# Designing a minibinder for a Deinococcus DUF104 protein

The target is a DUF104 domain-containing protein from Deinococcus.

Target sequence: MVLKTEVYRGKTIEVRAVAAHEPEVVGSGVVGSMVEVLIDGQATAGPQPLPTLDVMEIYLQSARNHIDHTQ

Starting binder sequence: SLISASYFRGFSIEGLHFHIDIAELLVRRYFADEHPELLRRVERIKRAYETADDGEKREILEELKGVYIEIFRLFAEREQ

Structure prediction before any mutation:
């Protein structure tokens, strides 16, 4: 399930929930699932925890930085 | 802490800059004021990465895993 999408410098960034998995909750009970970040459909660094919804903006910014680094 | 076992399977030299950037953004956004030593640790890693050869990149990757364990331990503590 796509949680967020953005077009940045002609590339599509997606943040997707890791579907239908049991939560890999670490110590908090807050994060029920993992997300992955894709640039033009290519996974970047594998599944990432989402401890709060605010962290999604961190993953978007990291994807923007990666696009800037590669052009 | 399950992130240490499962999460680090995806860490790679090829993605190292991406992993460093995420760590910095998380620390600056959530922990720099309360945990300035964690910010300094990330800053040292960033500086080391700028000139790292392949062997140094492997060392940076291992140090970065320690940073990530601390980041997500701190998120867990906030929920208490």
């Amino acid at each position: 399930m796509v949680l967020k999408t953005e077009v940045y410098r002609g590339k599509t960034i997606e943040v997707r929930a890791v579907a239908a998995h049991e939560p890999e909750v670490v110590g908090s009970g807050v994060v029920g699932s993992m997300v992955e970040v894709l640039i033009d459909g290519q996974a970047t660094a594998g599944p990432q925890p989402l401890p709060t919804l605010d962290v999604m903006e961190i993953y978007l910014q990291s994807a923007r930085n990666h696009i800037d680094h590669t052009q | 802490s399950l992130i240490s076992a499962s999460y680090f399977r995806g860490f790679s030299i090829e993605g190292l800059h991406f992993h460093i950037d995420i760590a910095e953004l998380l620390v600056r956004r959530y922990f720099a004021d309360e945990h300035p030593e964690l910010l300094r640790r990330v800053e040292r890693i960033k500086r080391a990465y700028e000139t790292a050869d392949d062997g140094e990149k492997r060392e940076i990757l291992e140090e970065l895993k320690g940073v990530y364990i601390e980041i997500f331990r701190l998120f867990a503590e906030r929920e208490q």

All structures and binding effects here are model predictions, not experimental findings.

## The first helix and the binder's ends

Binder Leu25, in the first helix, rests against target Ile58, Gln61 and Ser62, Phe75 meets target Pro51 and Val55, and Gln80 has no lasting contact. What comes of mutating leucine 25 to phenylalanine, phenylalanine 75 to methionine and glutamine 80 to asparagine?

Prediction: Affinity is much lower, and the binder cannot be placed reliably. Two packing residues change together, so neither can be singled out.

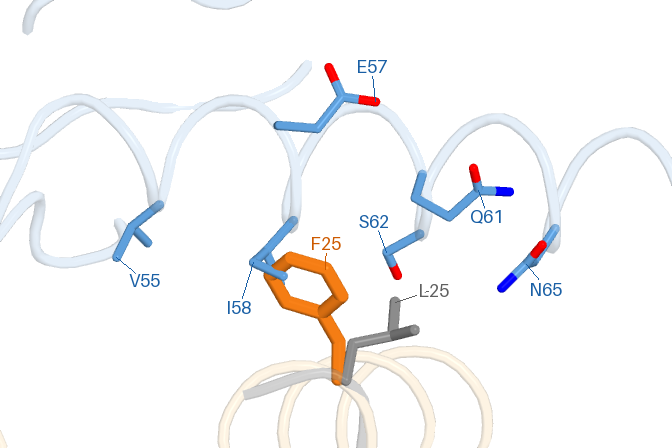
Leucine 25 to phenylalanine, overlaid on the starting pose near target Ile58, Gln61 and Ser62, with the old side chain gray, the new one orange and the target blue. Only one of the repeated predictions is pictured each time, with dashes for its possible hydrogen bonds; the description keeps to bonds found in a majority of the models.

What about leucine 25 to isoleucine alone, at that same spot on the target helix?

Prediction: Binding weakens sharply, again with no dependable pose. Isoleucine is equally greasy but branches nearer the backbone, so shape probably matters here.

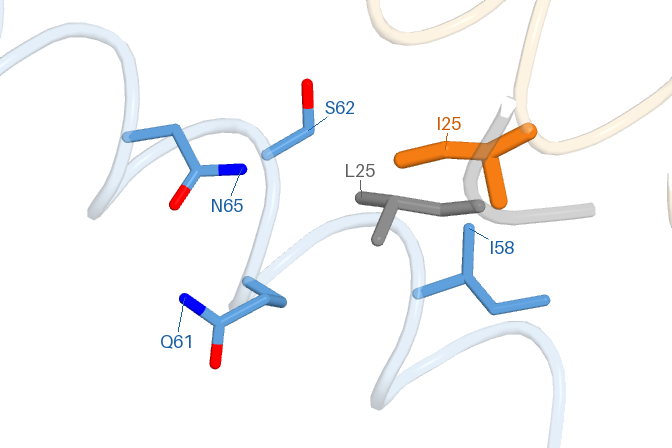
Leucine 25 to isoleucine beside target Ile58, Gln61 and Ser62.

Binder Tyr30 contacts target Val55 and hydrogen bonds to its backbone, while Ser1 and Glu79 graze target Val26 and Val30, respectively. How do serine 1 to aspartate, tyrosine 30 to serine and glutamate 79 to aspartate fare?

Prediction: Affinity is lower. The binder shifts, Ser30 and Asp1 make no lasting contact, and Asp79 only brushes target Ser28. Losing the tyrosine's reach is a plausible cause.

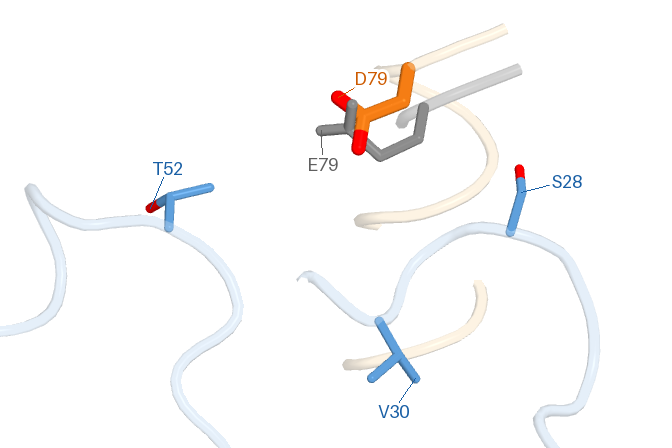
Glutamate 79 to aspartate near target Ser28, Val30 and Thr52.

Gly15, in the binder's first helix, has no regular partner on the target. What does glycine 15 to serine do?

Prediction: The mutation strengthens binding, and this design becomes the current lead. Ser15 lightly touches target Thr44, and binder Tyr30 gains target Ile58. Replacing a flexible glycine may steady the helix.

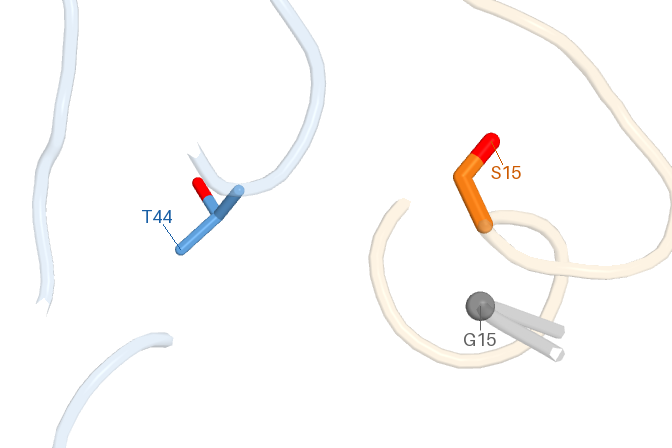
Glycine 15 to serine beside target Thr44.

## Around the target's Tyr59 and prolines

Binder Ile22 lies against target Tyr59, Leu25 against the same helix, and Phe72 against target Pro49 and Pro51; Ser1 skims target Gly29. What follows from serine 1 to alanine, isoleucine 22 to methionine, leucine 25 to isoleucine and phenylalanine 72 to lysine?

Prediction: Affinity falls far below the current lead's, with no credible pose. Ile25 was already harmful alone, so little can be inferred about the others.

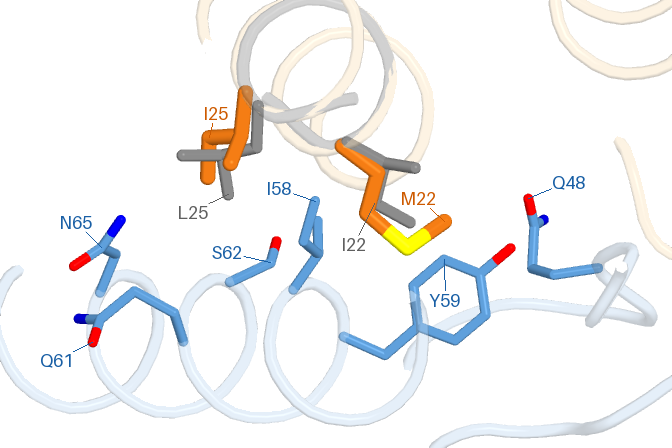
Isoleucine 22 to methionine and leucine 25 to isoleucine near target Ile58, Tyr59 and Ser62.

Binder Asp21 hydrogen bonds to target Ser62 and Asn65, Leu2 touches target Val26, and Ile22 and Phe72 sit as before. What happens with leucine 2 to phenylalanine, aspartate 21 to tyrosine, isoleucine 22 to serine and phenylalanine 72 to valine?

Prediction: The combination is very harmful. In a shifted pose, Tyr21 leans on target Asn65 without either hydrogen bond, and Val72 hardly reaches target Pro49. These losses may outweigh Ser22's new bonds to target Ser62.

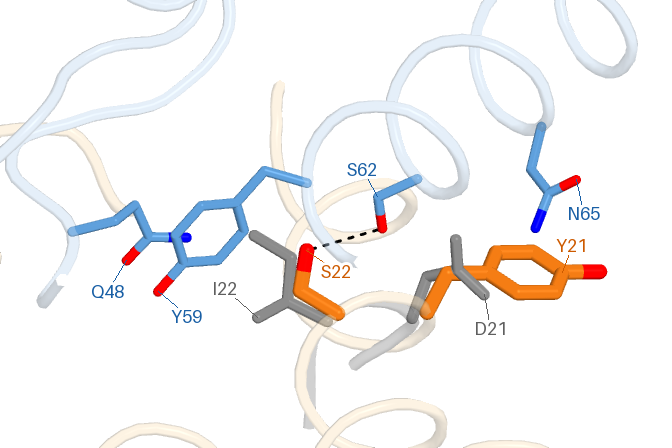
Isoleucine 22 to serine and aspartate 21 to tyrosine near target Tyr59, Ser62 and Asn65.

Phe75, in the binder's third helix, covers target Pro51 and Val55. Can phenylalanine 75 to leucine serve as well?

Prediction: Affinity is much lower. Leu75 only grazes both residues, the binder moves, and its Tyr7 loses target Gln48. The smaller side chain seems unable to span this nonpolar patch.

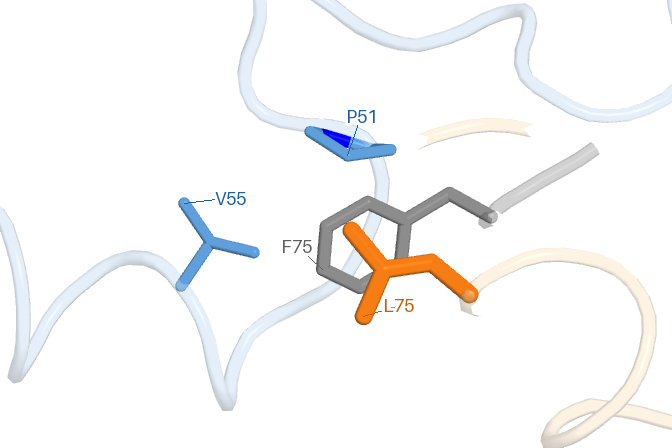
Phenylalanine 75 to leucine beside target Pro51 and Val55.

## Along the target's Val55 and Ile58

Binder Leu26 nestles against target Val55 and Ile58. What is the effect of leucine 26 to isoleucine?

Prediction: It greatly weakens binding. Ile26 keeps both partners, but the pose shifts, parting binder Tyr7 from target Gln48 and binder Tyr30 from target Ile58. The different branching may change how the helix seats.

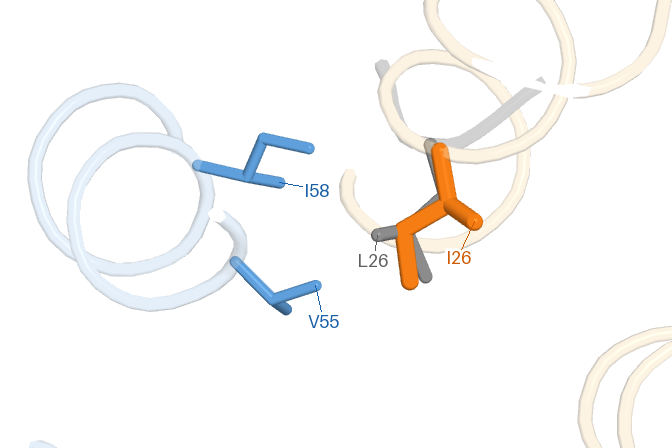
Leucine 26 to isoleucine beside target Val55 and Ile58.

Binder Arg29 also lies on target Ile58. How does arginine 29 to histidine compare?

Prediction: The mutation is harmless but no improvement, and the current lead stays. His29 still meets target Ile58, suggesting that either side chain can cover it.

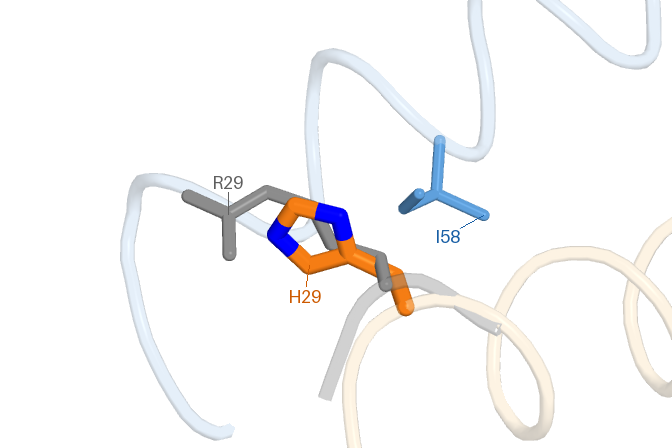
Arginine 29 to histidine beside target Ile58.

## The opening loop and the first helix

Binder Ile3 contacts target Pro49, Gly10 and Ser15 brush target Ala45 and Thr44, respectively, and Asp21 bonds to target Ser62 and Asn65. What of isoleucine 3 to glutamate, glycine 10 to alanine, serine 15 to valine and aspartate 21 to alanine?

Prediction: Affinity drops steeply, and no trustworthy pose emerges. Alanine cannot make Asp21's side-chain hydrogen bonds, though any of these mutations could contribute.

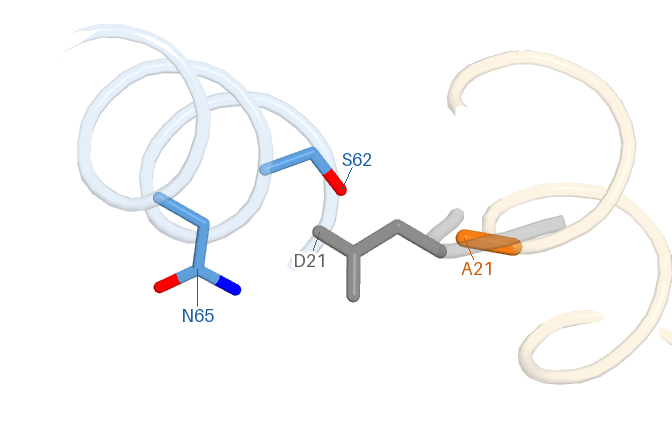
Aspartate 21 to alanine near target Ser62 and Asn65.

Binder Phe18 sits among target Thr44, Ala45 and His66, Leu2 touches target Val26, and Glu79 skims target Pro51 and Thr52. How does the design do with leucine 2 to isoleucine, phenylalanine 18 to lysine and glutamate 79 to glutamine?

Prediction: Binding is far weaker, and the binder's placement is uncertain. Putting a charge where a ring was packed is a likely, though unisolated, cause.

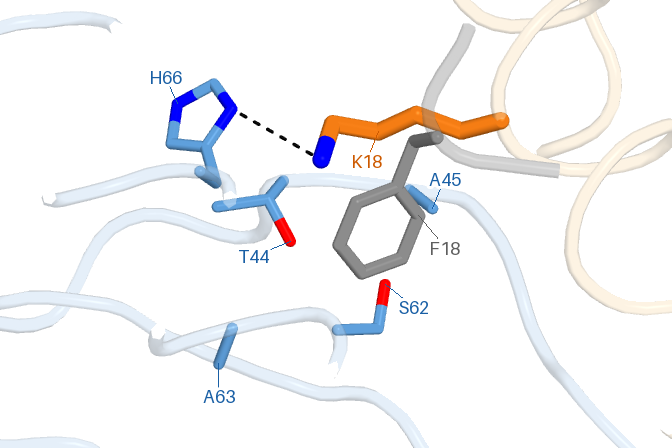
Phenylalanine 18 to lysine near target Thr44, Ala45 and His66.

Binder loop residue Tyr7 bonds to target Gln48 and rests on it and Pro49, Asp21 bonds to target Ser62 and Asn65, and Ala76 has no stable contact. What results from tyrosine 7 to leucine, aspartate 21 to serine and alanine 76 to aspartate?

Prediction: Affinity is higher, making this the current lead. Leu7 retains target Pro49, Asp76 stays clear, and Ser21 keeps both hydrogen bonds while packing against target Ser62. Binder Phe18 gains target Val37, and His17 gains target His69. A smaller residue at 21 may let the helix settle closer, but the credit cannot be divided.

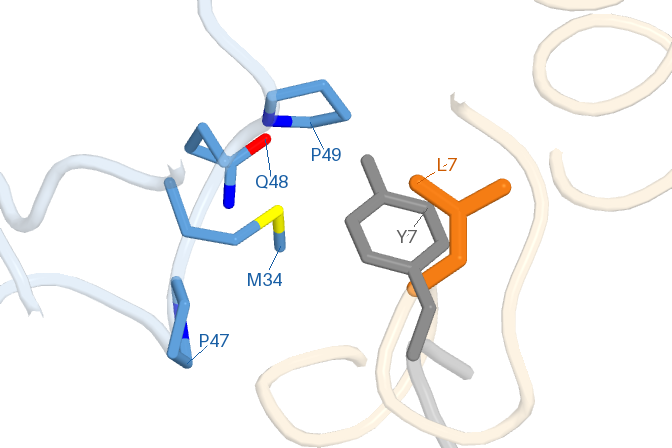
Tyrosine 7 to leucine near target Gln48 and Pro49.

## Between the target's Gln48 and His66

Binder Ile22 contacts target Gln48 and Tyr59, Tyr68 bonds to that Gln48, Glu14 grazes target His66, and Lys46 has no regular partner. What do glutamate 14 to lysine, isoleucine 22 to valine, lysine 46 to leucine and tyrosine 68 to lysine bring?

Prediction: Together they are helpful, and this design takes over as the current lead. Val22 keeps target Tyr59 and adds a backbone hydrogen bond to target Ser62. Lys68 preserves the bond to target Gln48, which binder Leu7's backbone now also engages. Lys14 and Leu46 add no firm contact. Valine may fit more snugly, though it is not tested alone.

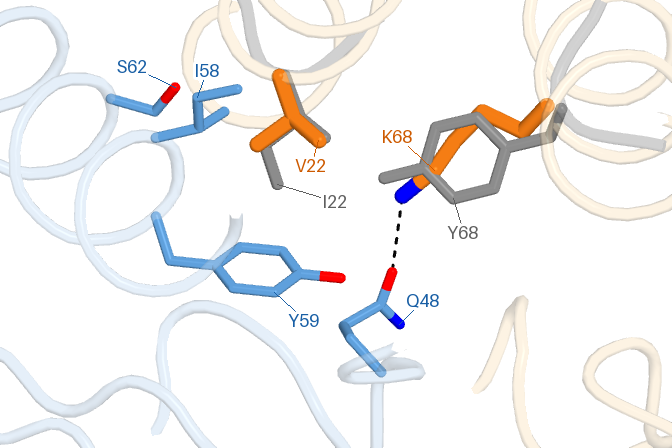
Isoleucine 22 to valine and tyrosine 68 to lysine near target Gln48, Tyr59 and Ser62.

Binder Ile13, in the first helix, makes no sustained target contact. Does isoleucine 13 to leucine matter?

Prediction: Affinity is essentially unchanged, so the current lead stands. Leu13 also stays off the target, which probably explains the tolerance.

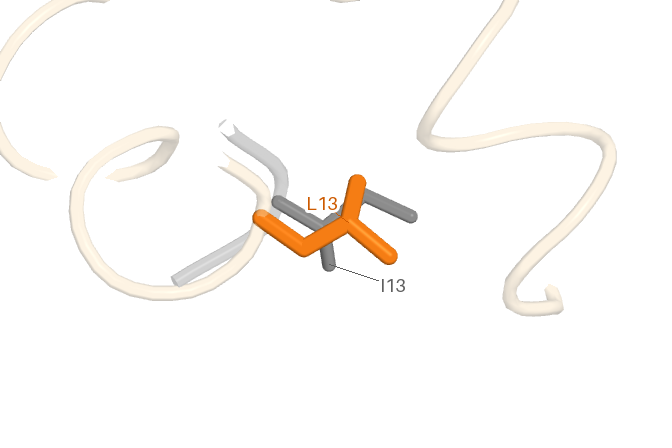
Isoleucine 13 to leucine, with no target residue close enough to show.

Binder Ser21 bonds to target Ser62 and Asn65, Leu25 meets target Ile58 and Gln61, and Phe75 meets target Pro51. Arg29 now forms a salt bridge with target Asp54. What about serine 21 to threonine, leucine 25 to methionine, arginine 29 to isoleucine and phenylalanine 75 to tyrosine?

Prediction: These mutations weaken binding substantially. Met25 and Tyr75 still pack, but Thr21 loses target Asn65 and Ile29 cannot form the salt bridge. The lost polar contacts may contribute, as may altered shapes at 25 and 75.

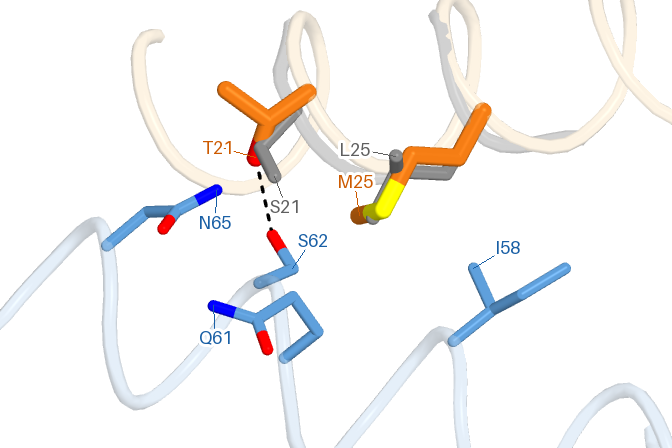
Leucine 25 to methionine and serine 21 to threonine near target Ile58, Gln61, Ser62 and Asn65.

Binder Phe18 is surrounded by target Val37, Thr44, Ala45, Ser62, Ala63 and His66, while Val22, Arg29 and Lys68 engage target Tyr59, Asp54 and Gln48, respectively. How do phenylalanine 18 to tyrosine, valine 22 to isoleucine, arginine 29 to threonine and lysine 68 to methionine perform?

Prediction: Affinity is lower. Ile22 keeps valine's contacts, but Tyr18 loses target Val37 and Thr44, Thr29 lacks the salt bridge, and Met68 cannot keep the hydrogen bond. Several losses probably add up.

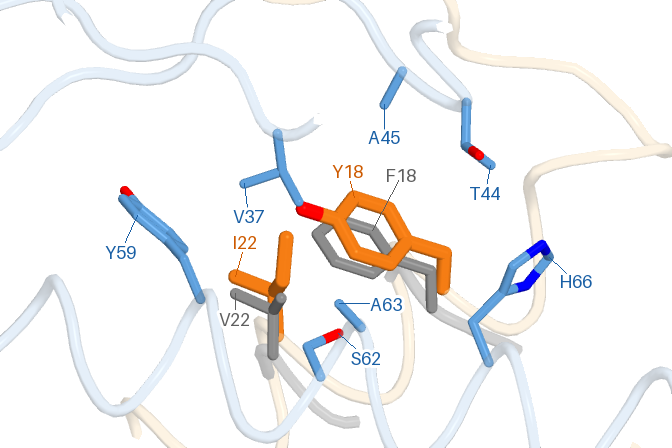
Phenylalanine 18 to tyrosine and valine 22 to isoleucine near target Val37, Thr44, Tyr59 and His66.

Binder His19 only skims target Thr44, Ala45 and Gln48. What does histidine 19 to glutamine change?

Prediction: The effect is neutral, and the current lead is kept. Gln19 likewise just brushes target Ala45 and Gln48, so this position seems to contribute little.

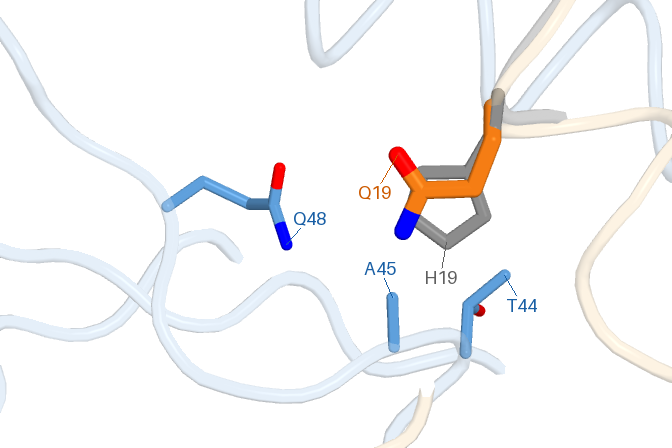
Histidine 19 to glutamine near target Thr44, Ala45 and Gln48.

## The whole interface

The best design carries Leu7, Lys14, Ser15, Ser21, Val22, Leu46, Lys68 and Asp76. Its predicted affinity is much higher than the starting binder's, and its interface is modelled with confidence.

Final binder sequence: SLISASLFRGFSIKSLHFHISVAELLVRRYFADEHPELLRRVERILRAYETADDGEKREILEELKGVKIEIFRLFDEREQ

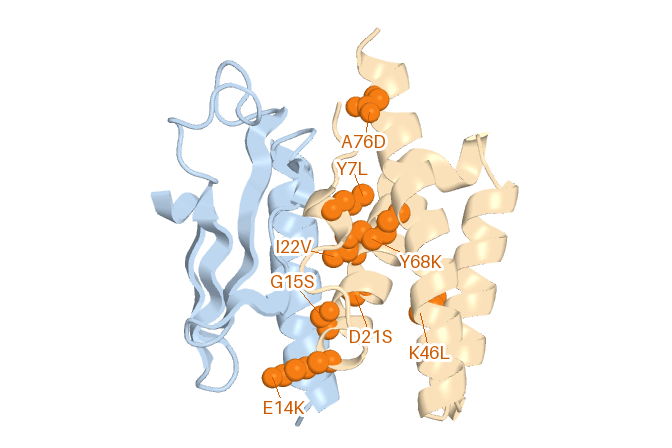
The final complex, with the target pale blue, the binder pale orange and the mutated side chains as orange spheres.

The predictions favor a binder helix laid along the target's helix, with Phe18 between target Val37, Ala45 and His66, and a compact nonpolar residue at 22 against target Tyr59. They favor leucines at 25 and 26 around target Ile58, Tyr30 on target Val55, and phenylalanines at 72 and 75 over target Pro49 and Pro51.

For polar contacts, they favor a small residue at binder position 21 that bonds to both target Ser62 and Asn65, and a hydrogen bond donor at 68 for target Gln48. Arg29 pairs with target Asp54, although histidine was tolerated in an earlier design. Serine is preferred to glycine at binder position 15, while 13 and 19 accept conservative mutations.

The clearest things to avoid are isoleucine at binder positions 25 or 26 and leucine at 75, each predicted to be very harmful alone. Lysine at 18 or 72, and alanine, tyrosine or threonine at 21, are also suspect, though seen only in combinations.